# An antibody Fv against a Nocardia recombinase domain, change by change

Target, resolvase/invertase-type recombinase catalytic domain-containing protein from Nocardia: MGSEPTALGYLRRDVSGAQRAWDTTQIRNLAKRLGYHLLTTVEYDAATEDPVGQLISMVQAHGLEALITPTLDHLEGNAEPLVNSCDIITARPEHTYARWAIPQYDTGA

Starting antibody Fv, heavy chain (HC) and light chain (LC) variable domains: VH: QVQLQQSAAELARPGASVKMSCKASGYTFTNYNMHWIKQRPGQGLEWIGYINPKYGVAEYNQKFRDKTTLTADKSSSTAYMQLSSLTSEDSAVYYCARVSWDYPGFDYWGQGTLVTVSA VL: QAVVTQESALTTSPGETVTLTCRSSTGAIRPAHGANWVQEKPDHLFTGLIGGTDKRIPGVPARFSGSLIGDKAALTITGAQTEDEAIYFCALRKGNTAVFGGGTKLTVL

Backbone model:
């Protein structure tokens, strides 16, 4: 790993809808502000097979430390499948689901 | 009230193994990763790794990967760390510490387990 | 392999503001490094103070605050008290791992 942590941007086009260009921009800006080198932004859709498995493979292949996504809805409201592999960072609301910690979702603590 | 109670001090000979425990109470054990930290006398802290007690999956500092094994028992809310092939370099106080999700940060610490390795 | 450096010792007086710093050998500290601050009092009594750079852990007195100042992470004690005499460690995240600094011994006279 270099000195700057690396991140992958991620969105589902079907979740972003009309906001897709804004979501891509928001991912890039958030990565820069937090101090990540953003490798790329991967865009999947509802037809994508095994999106979590593909993301895990990208994380492992590139030694990524974080995945940045506009909202948790792009991960079907659940960071848990990926958070053992990298940090999960949302932009709306801005939140880091850190690898160090097991995610707890804001519906009952 | 969150509490992490660690097992008693260990005296061991070089080449032996020791296994220490960290019993959690006051919260849902499987909702928080448990971290382990080493402190040698006159030296700072070294991060060893953590265990995810929900799935039994551990992550290690590479320095400790061949030295340590982290496990957890959900039924007793207890995390364990085993040190193998002990040397004098392993004489230290070892802590368990919980990491909060919200910050994230080390919010609660055990009282430490002293390991002394002598011939 | 990052080396995390802290002042070895600082002295302050009750009521004064003191700032402890944390520097990384690999470059500037950013929010992605998720700086943590931990207090050690005698008999190995460890208490978490700050996580995620600037987030005070519940129950920690308001006089403790975390920030980034230039290339460093900082712990500021505003209005130091005699019970704040302790050793303070910072920890920085690197991927799924952490590196602790050497600790700063704060004396309050």
């Amino acid at each position: 790993m270099g000195s700057e942590p690396t991140a992958l941007g991620y969105l589902r086009r079907d979740v972003s809808g009309a906001q897709r260009a804004w979501d891509t921009t928001q991912i890039r800006n958030l990565a820069k502000r937090l101090g990540y080198h953003l490798l790329t932004t991967v865009e999947y859709d509802a037809a994508t097979e095994d999106p979590v498995g593909q993301l895990i493979s990208m994380v492992q292949a590139h030694g990524l430390e974080a995945l940045i996504t506009p909202t948790l809805d792009h991960l079907e409201g659940n960071a848990e499948p990926l958070v053992n592999s990298c940090d999960i960072i949302t932009a709306r609301p801005e939140h880091t689901y850190a690898r160090w910690a097991i995610p707890q979702y804001d519906t009952g603590a | 009230q969150v509490q992490l109670q660690q097992s008693a001090a260990e005296l061991a000979r070089p080449g032996a193994s020791v296994k220490m425990s960290c019993k959690a109470s006051g919260y849902t054990f499987t909702n928080y990763n448990m971290h382990w930290i080493k402190q040698r006398p006159g030296q700072g802290l070294e991060w060893i790794g953590y265990i995810n007690p929900k799935y039994g999956v551990a992550e290690y500092n590479q320095k400790f990967r061949d030295k340590t094994t982290l496990t957890a028992d959900k039924s007793s809310s207890t995390a364990y760390m085993q040190l193998s092939s002990l040397t004098s370099e392993d004489s230290a106080v070892y802590y368990c510490a919980r990491v909060s999700w919200d910050y994230p940060g080390f919010d609660y610490w055990g009282q430490g387990t002293l390991v002394t390795v002598s011939a | 392999q990052a080396v995390v450096t802290q002042e070895s010792a600082l002295t302050t007086s009750p009521g004064e503001t003191v700032t402890l710093t944390c520097r990384s050998s690999t470059g500037a500290i950013r929010p992605a490094h998720g700086a943590n601050w931990v207090q050690e009092k005698p008999d190995h009594l460890f208490t978490g103070l700050i996580g995620g750079t600037d987030k005070r852990i519940p129950g920690v007195p308001a006089r403790f605050s975390g920030s980034l100042i230039g290339d460093k992470a900082a712990l500021t004690i505003t209005g130091a008290q005699t019970e704040d005499e302790a050793i303070y460690f910072c920890a920085l995240r690197k991927g799924n791992t952490a590196v602790f600094g050497g600790g700063t011994k704060l004396t309050v006279l």

Recombinases of this family cut and rejoin DNA; the sequence shown may be one domain of the full protein. Residues are numbered sequentially along each chain, not by an antibody scheme.

The site centres on the target's Arg99-Trp100-Ala101-Ile102 loop. Beside it lie the strand residues His95 to Ala98, the loop residues Pro103 and Gln104, and a separate patch of Pro5, Leu34, Gly35 and Tyr36. In the starting design, HC Asn33, His35, Tyr50, Val99 and Phe106 gathered around target Trp100, while HC Glu59 formed a salt bridge with target Arg99. HC Trp101 lay against target His95, Pro103 and Gln104. On the light chain, Arg93 paired with target Asp87, and Ala32 sat by target Leu34 and Tyr36.

Structures and binding effects here are all computed, and none has been checked by experiment. Each candidate was compared with the reference, meaning the best design so far.

## HC Y55D, HC P104I and LC A32G

This candidate joined HC Y55D and HC P104I to LC A32G. Adding the three together should make binding weaker, according to the prediction, so the reference stayed as it was. In the reference, HC Tyr55 hydrogen-bonded to target Glu80, HC Pro104 packed against target Ala98, and LC Ala32 shared a backbone-to-backbone hydrogen bond with target Leu34 while touching Tyr36. None of the new residues could be placed reliably, so the contacts cannot explain the result. One possible factor is charge, since Asp55 would bring a negative group towards the negative Glu80.

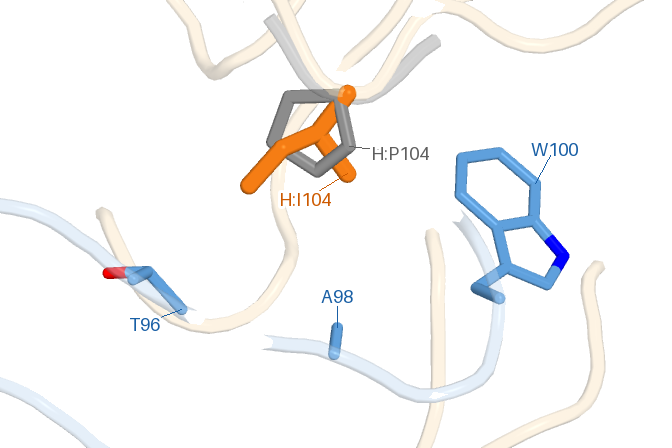
HC P104I with target Thr96, Ala98 and Trp100; the old side chain is gray, the new one orange and the target's residues blue. Throughout, dashed lines are the polar contacts of just the one model drawn; some don't hold up in repeat predictions, and the text doesn't count them.

## HC Y32K, HC P104T and LC A32F

Here HC Y32K and HC P104T were combined with LC A32F. The predicted affinity call was flat, and the reference was kept. HC Tyr32 had only grazed target Ile102; Lys32 did the same and also reached the edge of Gln104. HC Thr104 moved its packing from target Ala98 to Trp100. LC Phe32 kept the backbone hydrogen bond with target Leu34 and spread over Pro5, Gly35 and Tyr36, as a larger aromatic ring might. Against that, HC Val99 lost its packing on Trp100, a trade that may account for the even result.

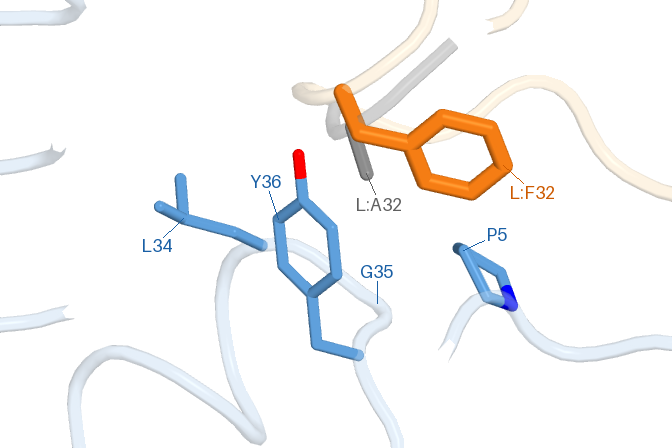
LC A32F with target Pro5, Leu34, Gly35 and Tyr36.

## HC W101S, HC P104N and LC A32R

The next candidate carried HC W101S, HC P104N and LC A32R. It was probably a far better binder by the model's estimate, and all three changes were carried forward. HC Trp101 had packed on target His95, Pro103 and Gln104; Ser101 made a backbone hydrogen bond to His95 and sat against Ala101 and Pro103. HC Asn104 replaced proline's packing on Ala98 with side-chain hydrogen bonds to the backbone of target Thr96 and to Trp100. LC Arg32 packed on Pro5 and Tyr36 and hydrogen-bonded to the backbone of Gly35, though the old backbone bond to Leu34 was gone. LC Arg93 also gained packing on Ala98, while the salt bridge from HC Lys54 to target Glu80 was lost. The added polar contacts plausibly helped, but the three changes cannot be ranked from this candidate.

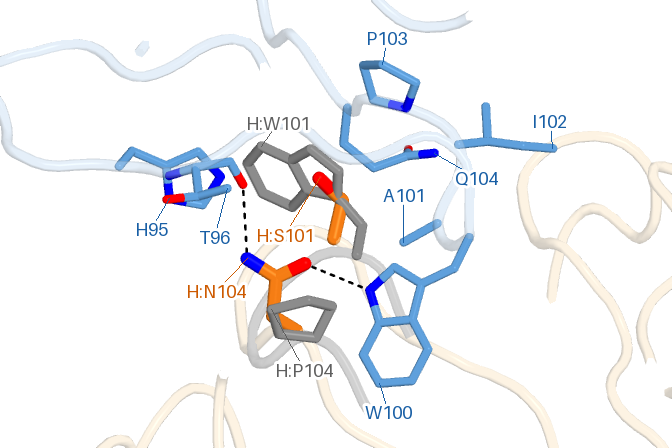
HC W101S and HC P104N with target His95, Thr96, Trp100, Ala101, Ile102, Pro103 and Gln104.

## HC D102K

The single change D102K, in the heavy chain's third loop, appeared beneficial to predicted binding and joined the reference. Asp102 had made only slight contact with target His95 and Gln104. Lys102 kept those light touches and added one to Ala109. So small a difference in contact explains little; the switch from negative to positive charge may matter more, with an acidic residue, Asp106, in the same stretch of the target.

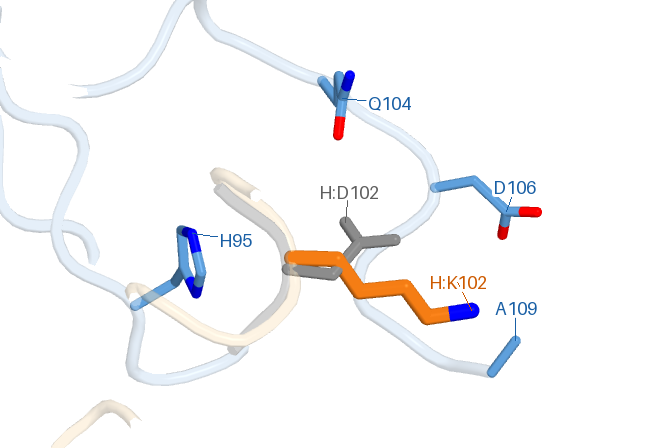
HC D102K with target His95, Gln104, Asp106 and Ala109.

## HC Y50W

This candidate changed one residue of the second heavy-chain loop, Y50W. All told, the variant was predicted to bind the target more strongly, and Trp50 was carried forward. Tyr50 had hydrogen-bonded to the backbone of target Arg99 and packed on Trp100. Trp50 gave up that hydrogen bond but packed on both Arg99 and Trp100. The larger aromatic surface probably more than made up for the lost polar contact.

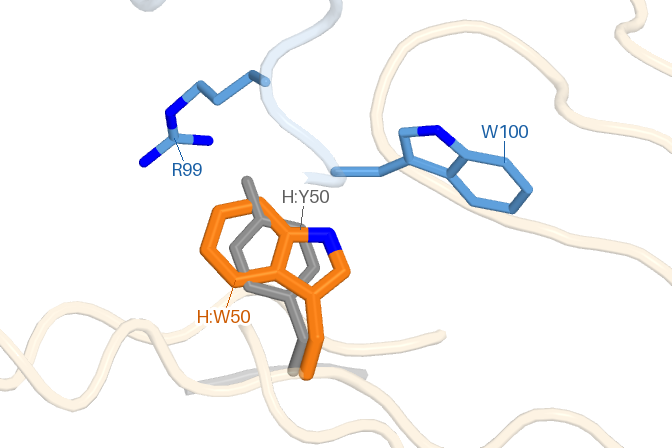
HC Y50W with target Arg99 and Trp100.

## HC S101L

Position 101 was changed again, this time by S101L. Adding it to the reference should make binding much weaker, the model indicated, so Ser101 stayed. Ser101 had made backbone hydrogen bonds to target His95 and Gln104, and its side chain had bonded to the backbone of Gln104. Leu101 kept only the backbone bond to His95, while packing on Tyr97, Ala101, Ile102 and Pro103. Elsewhere, HC Glu59 lost its salt bridge with target Arg99 and HC Trp50 its packing there, although HC Tyr55 regained a hydrogen bond to Glu80. A nonpolar side chain cannot replace serine's hydrogen bond, which probably contributed.

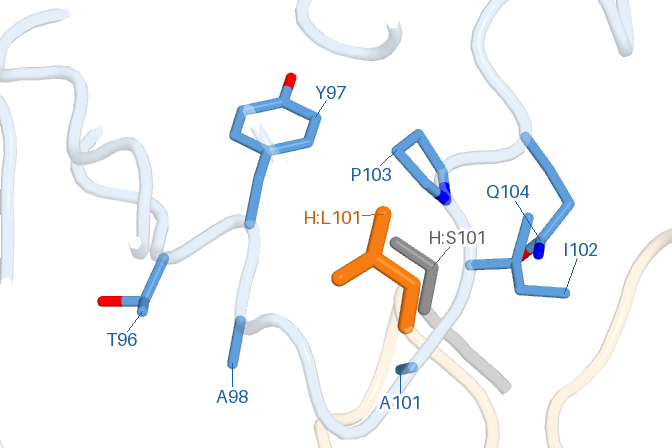
HC S101L with target Thr96, Tyr97, Ala98, Ala101, Ile102, Pro103 and Gln104.

## HC S101K, HC N104T and LC R93Y

This candidate combined HC S101K, HC N104T and LC R93Y. Its predicted affinity was flagged down by a wide margin, and none of the changes was kept. The reference had the Ser101 hydrogen bonds just described, Asn104 bonded to target Thr96 and Trp100, and LC Arg93 in a salt bridge with Asp87 while packing on Ala98 and Trp100. The replacements had no dependable placement, so their contacts are unknown. Tyrosine carries no positive charge to pair with Asp87, which may be part of the loss, but the three effects cannot be separated.

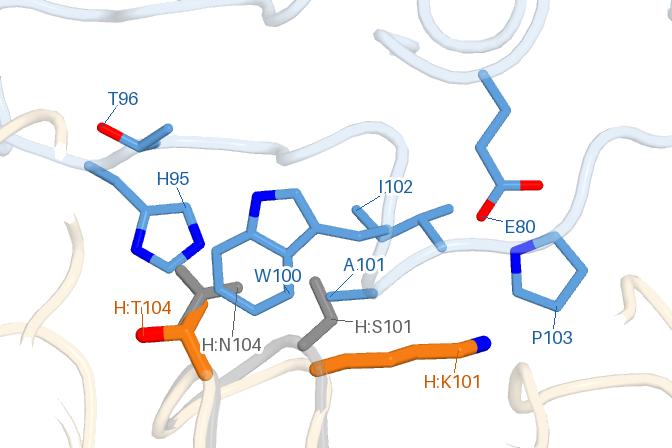
HC S101K and HC N104T with target Glu80, His95, Thr96, Trp100, Ala101, Ile102 and Pro103.

## HC N104P

N104P, made alone, returned proline to position 104. The result was probably a far worse binder, by prediction, and Asn104 remained in the reference. Asn104 had hydrogen-bonded to the backbone of target Thr96 and to Trp100; Pro104 only packed on Trp100. HC Ser101 also lost its backbone bond to Gln104. New contacts, including a Ser101 side-chain bond to the backbone of Ile102, did not compensate. The likeliest reason is that proline's nonpolar side chain cannot make asparagine's hydrogen bonds.

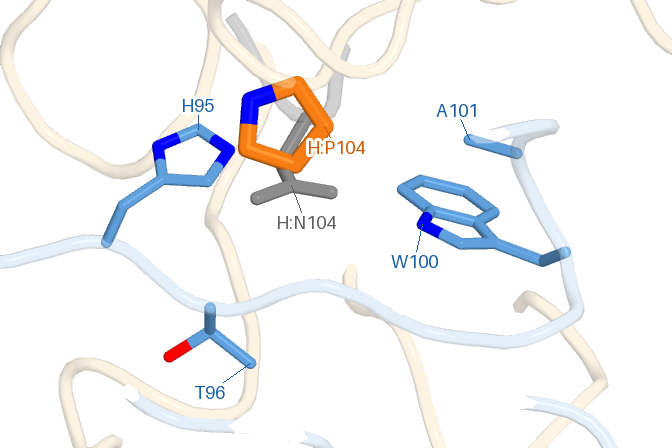
HC N104P with target His95, Thr96, Trp100 and Ala101.

## HC N31L

In the first heavy-chain loop, N31L was tested alone. It appeared detrimental to predicted binding, and Asn31 was retained. The one listed contact, a backbone hydrogen bond to target Gln104, was the same before and after, so the contacts do not explain the drop. Putting a nonpolar side chain beside a polar glutamine may be unfavourable.

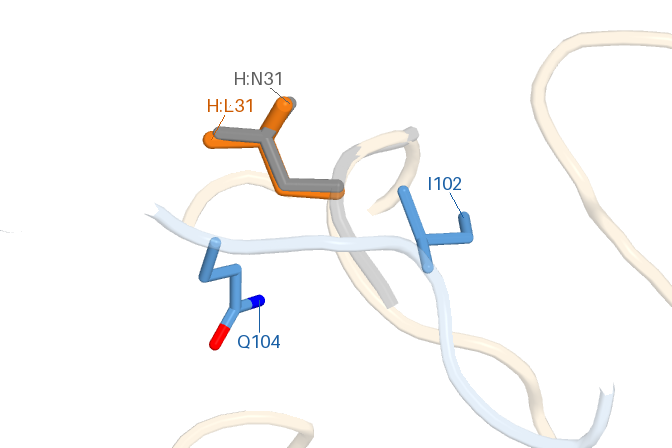
HC N31L with target Ile102 and Gln104.

## HC W50Y, HC N104D and LC R32A

HC W50Y, HC N104D and LC R32A were made together. All told, this variant was predicted to bind the target much more weakly, and the reference was unchanged. Tyr50 still packed on target Trp100 but not on Arg99. Asp104 kept the hydrogen bond to Trp100 and lost the one to the Thr96 backbone. LC Ala32 kept Tyr36 but lost Pro5. HC Asn33 and Glu59 also lost contacts with the Arg99-Trp100 segment. Smaller side chains at HC 50 and LC 32 fit this thinner interface, though the shares of the three changes remain unknown.

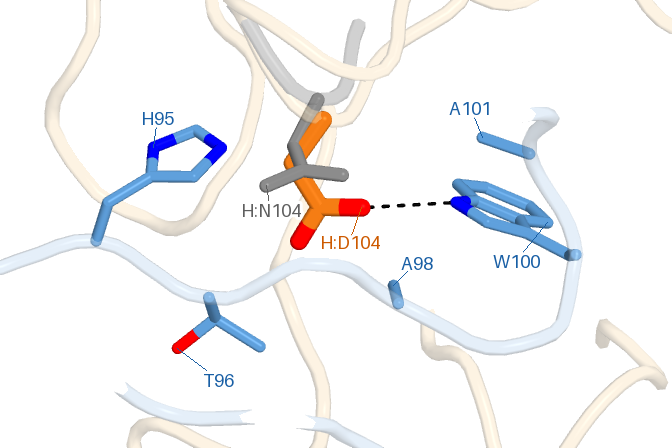
HC N104D with target His95, Thr96, Ala98, Trp100 and Ala101.

## HC S100D

S100D placed an acidic residue in the third heavy-chain loop. Adding it should make binding weaker, by the model's estimate, and Ser100 stayed. Ser100 had lightly touched target Ala101 and Gln104; Asp100 touched only Gln104. HC Asn33 lost its hydrogen bond to the Arg99 backbone, and HC Ser101 its backbone bond to Gln104. An added negative charge may be unwelcome here, in keeping with the gain predicted when Asp102 became lysine.

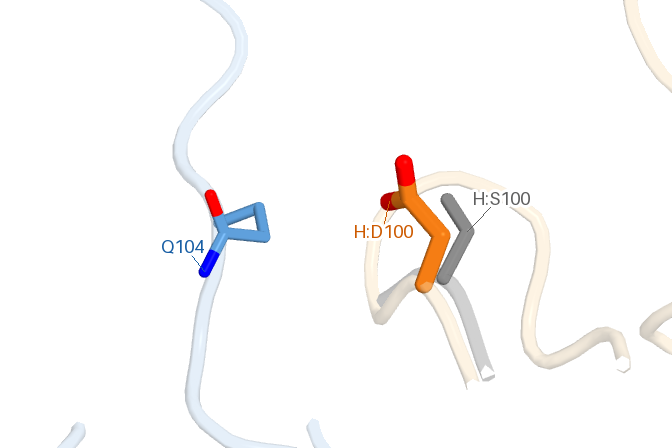
HC S100D with target Gln104.

## HC Y32F

Y32F removed only a hydroxyl group. Predicted affinity was flagged as flat, so the reference kept Tyr32. Both residues packed on target Gln104, and the hydroxyl had made no listed contact, which fits the lack of effect.

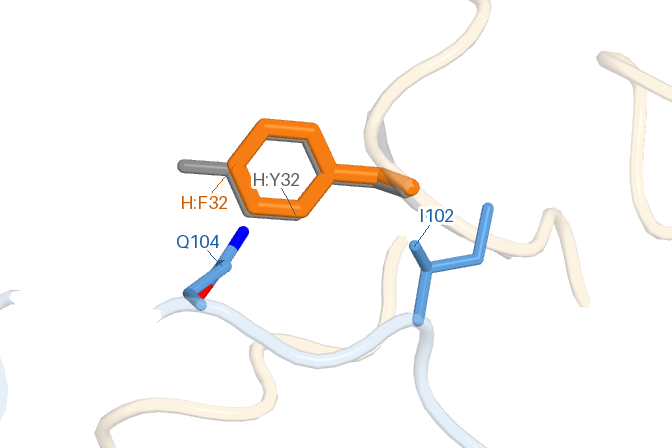
HC Y32F with target Ile102 and Gln104.

## HC Y32H, HC W50M and HC N104H

This candidate carried HC Y32H, HC W50M and HC N104H. It was probably a far worse binder, by prediction, and nothing was carried forward. His32 hydrogen-bonded to target Gln104, and Met50 still packed on Arg99 and Trp100. His104 kept the bond to the Thr96 backbone but lost the one to Trp100. HC Ser101 lost both backbone hydrogen bonds, to His95 and Gln104. Methionine also lacks tryptophan's aromatic ring, but no single change can be blamed.

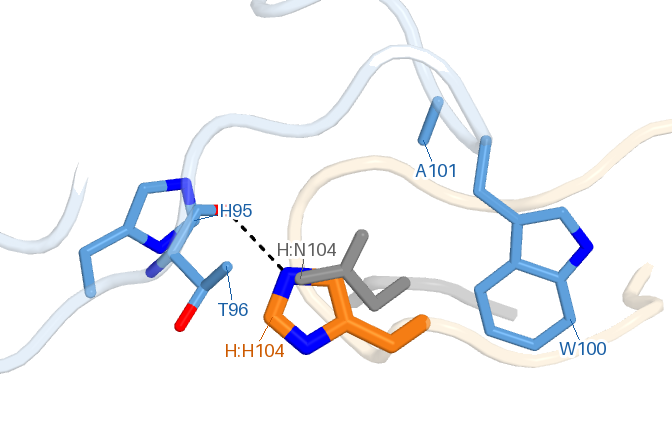
HC N104H with target His95, Thr96, Trp100 and Ala101.

## HC N104V

N104V was made alone. It appeared strongly detrimental to predicted binding, and Asn104 was kept. Val104 packed on target Trp100 but made neither of asparagine's hydrogen bonds, and the Ser101 side chain lost its bond to the Gln104 backbone. As with proline, a nonpolar side chain could not supply the missing polar contacts, which probably explains much of the loss.

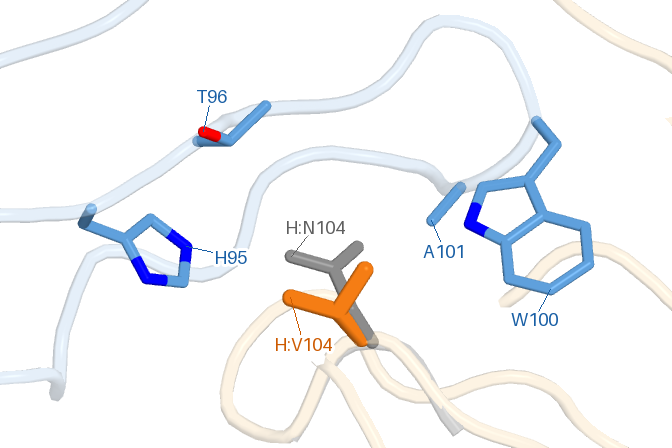
HC N104V with target His95, Thr96, Trp100 and Ala101.

## HC S100G, HC G105Q and HC F106L

The candidate here joined HC S100G, HC G105Q and HC F106L. All told, it was predicted to bind the target no differently, and the reference stood. Gly100 kept the light touches of Ser100, Gln105 made no lasting contact, and Leu106 still packed on Trp100 as Phe106 had. Yet HC Glu59 lost its salt bridge with Arg99, and HC Asn33 and Trp50 also lost contacts there. New contacts to Ala101 and Gly35 may have offset this, but the contacts alone do not settle it.

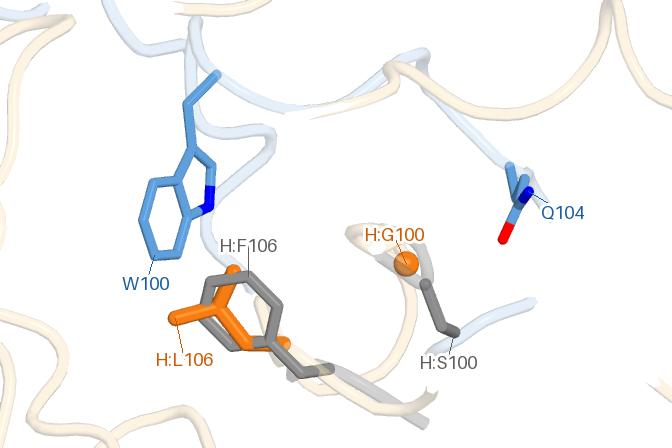
HC S100G and HC F106L with target Trp100 and Gln104.

## The final design

The best design overall was the reference carrying HC Y50W, W101S, D102K and P104N with LC A32R. It was predicted to bind far better than the start.

Final antibody Fv: VH: QVQLQQSAAELARPGASVKMSCKASGYTFTNYNMHWIKQRPGQGLEWIGWINPKYGVAEYNQKFRDKTTLTADKSSSTAYMQLSSLTSEDSAVYYCARVSSKYNGFDYWGQGTLVTVSA VL: QAVVTQESALTTSPGETVTLTCRSSTGAIRPRHGANWVQEKPDHLFTGLIGGTDKRIPGVPARFSGSLIGDKAALTITGAQTEDEAIYFCALRKGNTAVFGGGTKLTVL

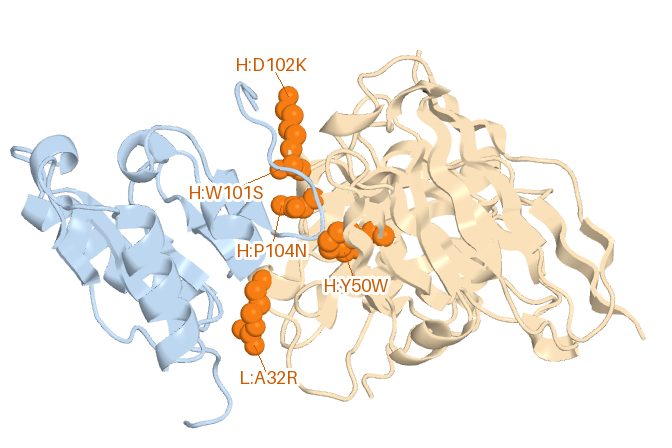
The whole final complex, with the target pale blue, the binder pale orange and the side chains that differ from the start shown as orange spheres.

## What this target wants from a binder

The predictions favor a binder built around target Trp100 that also meets the polar backbone nearby. HC position 104 gives the clearest lesson: it wants asparagine, which bonds to Thr96 and Trp100. Proline and valine were each predicted far worse there alone; aspartate, histidine and threonine appeared only in poor combinations once asparagine was in place.

HC position 101 favors a small, polar serine. Leucine was predicted much worse alone, and lysine fared badly in company. At HC position 50, a broad aromatic residue is preferred, with tryptophan better than tyrosine in a direct comparison. Lysine at HC 102 helped and aspartate at HC 100 hurt, so extra negative charge in this loop is best avoided.

On the light chain, Arg32 arrived with a large gain and Arg93 pairs with Asp87, but neither was tested alone. Keeping both is sensible rather than proven. HC Asn31 is better left than changed to leucine, while HC Tyr32 tolerates phenylalanine. The salt bridge from HC Glu59 to Arg99 is less certain: it vanished in several weak candidates, but also in one predicted to bind equally well.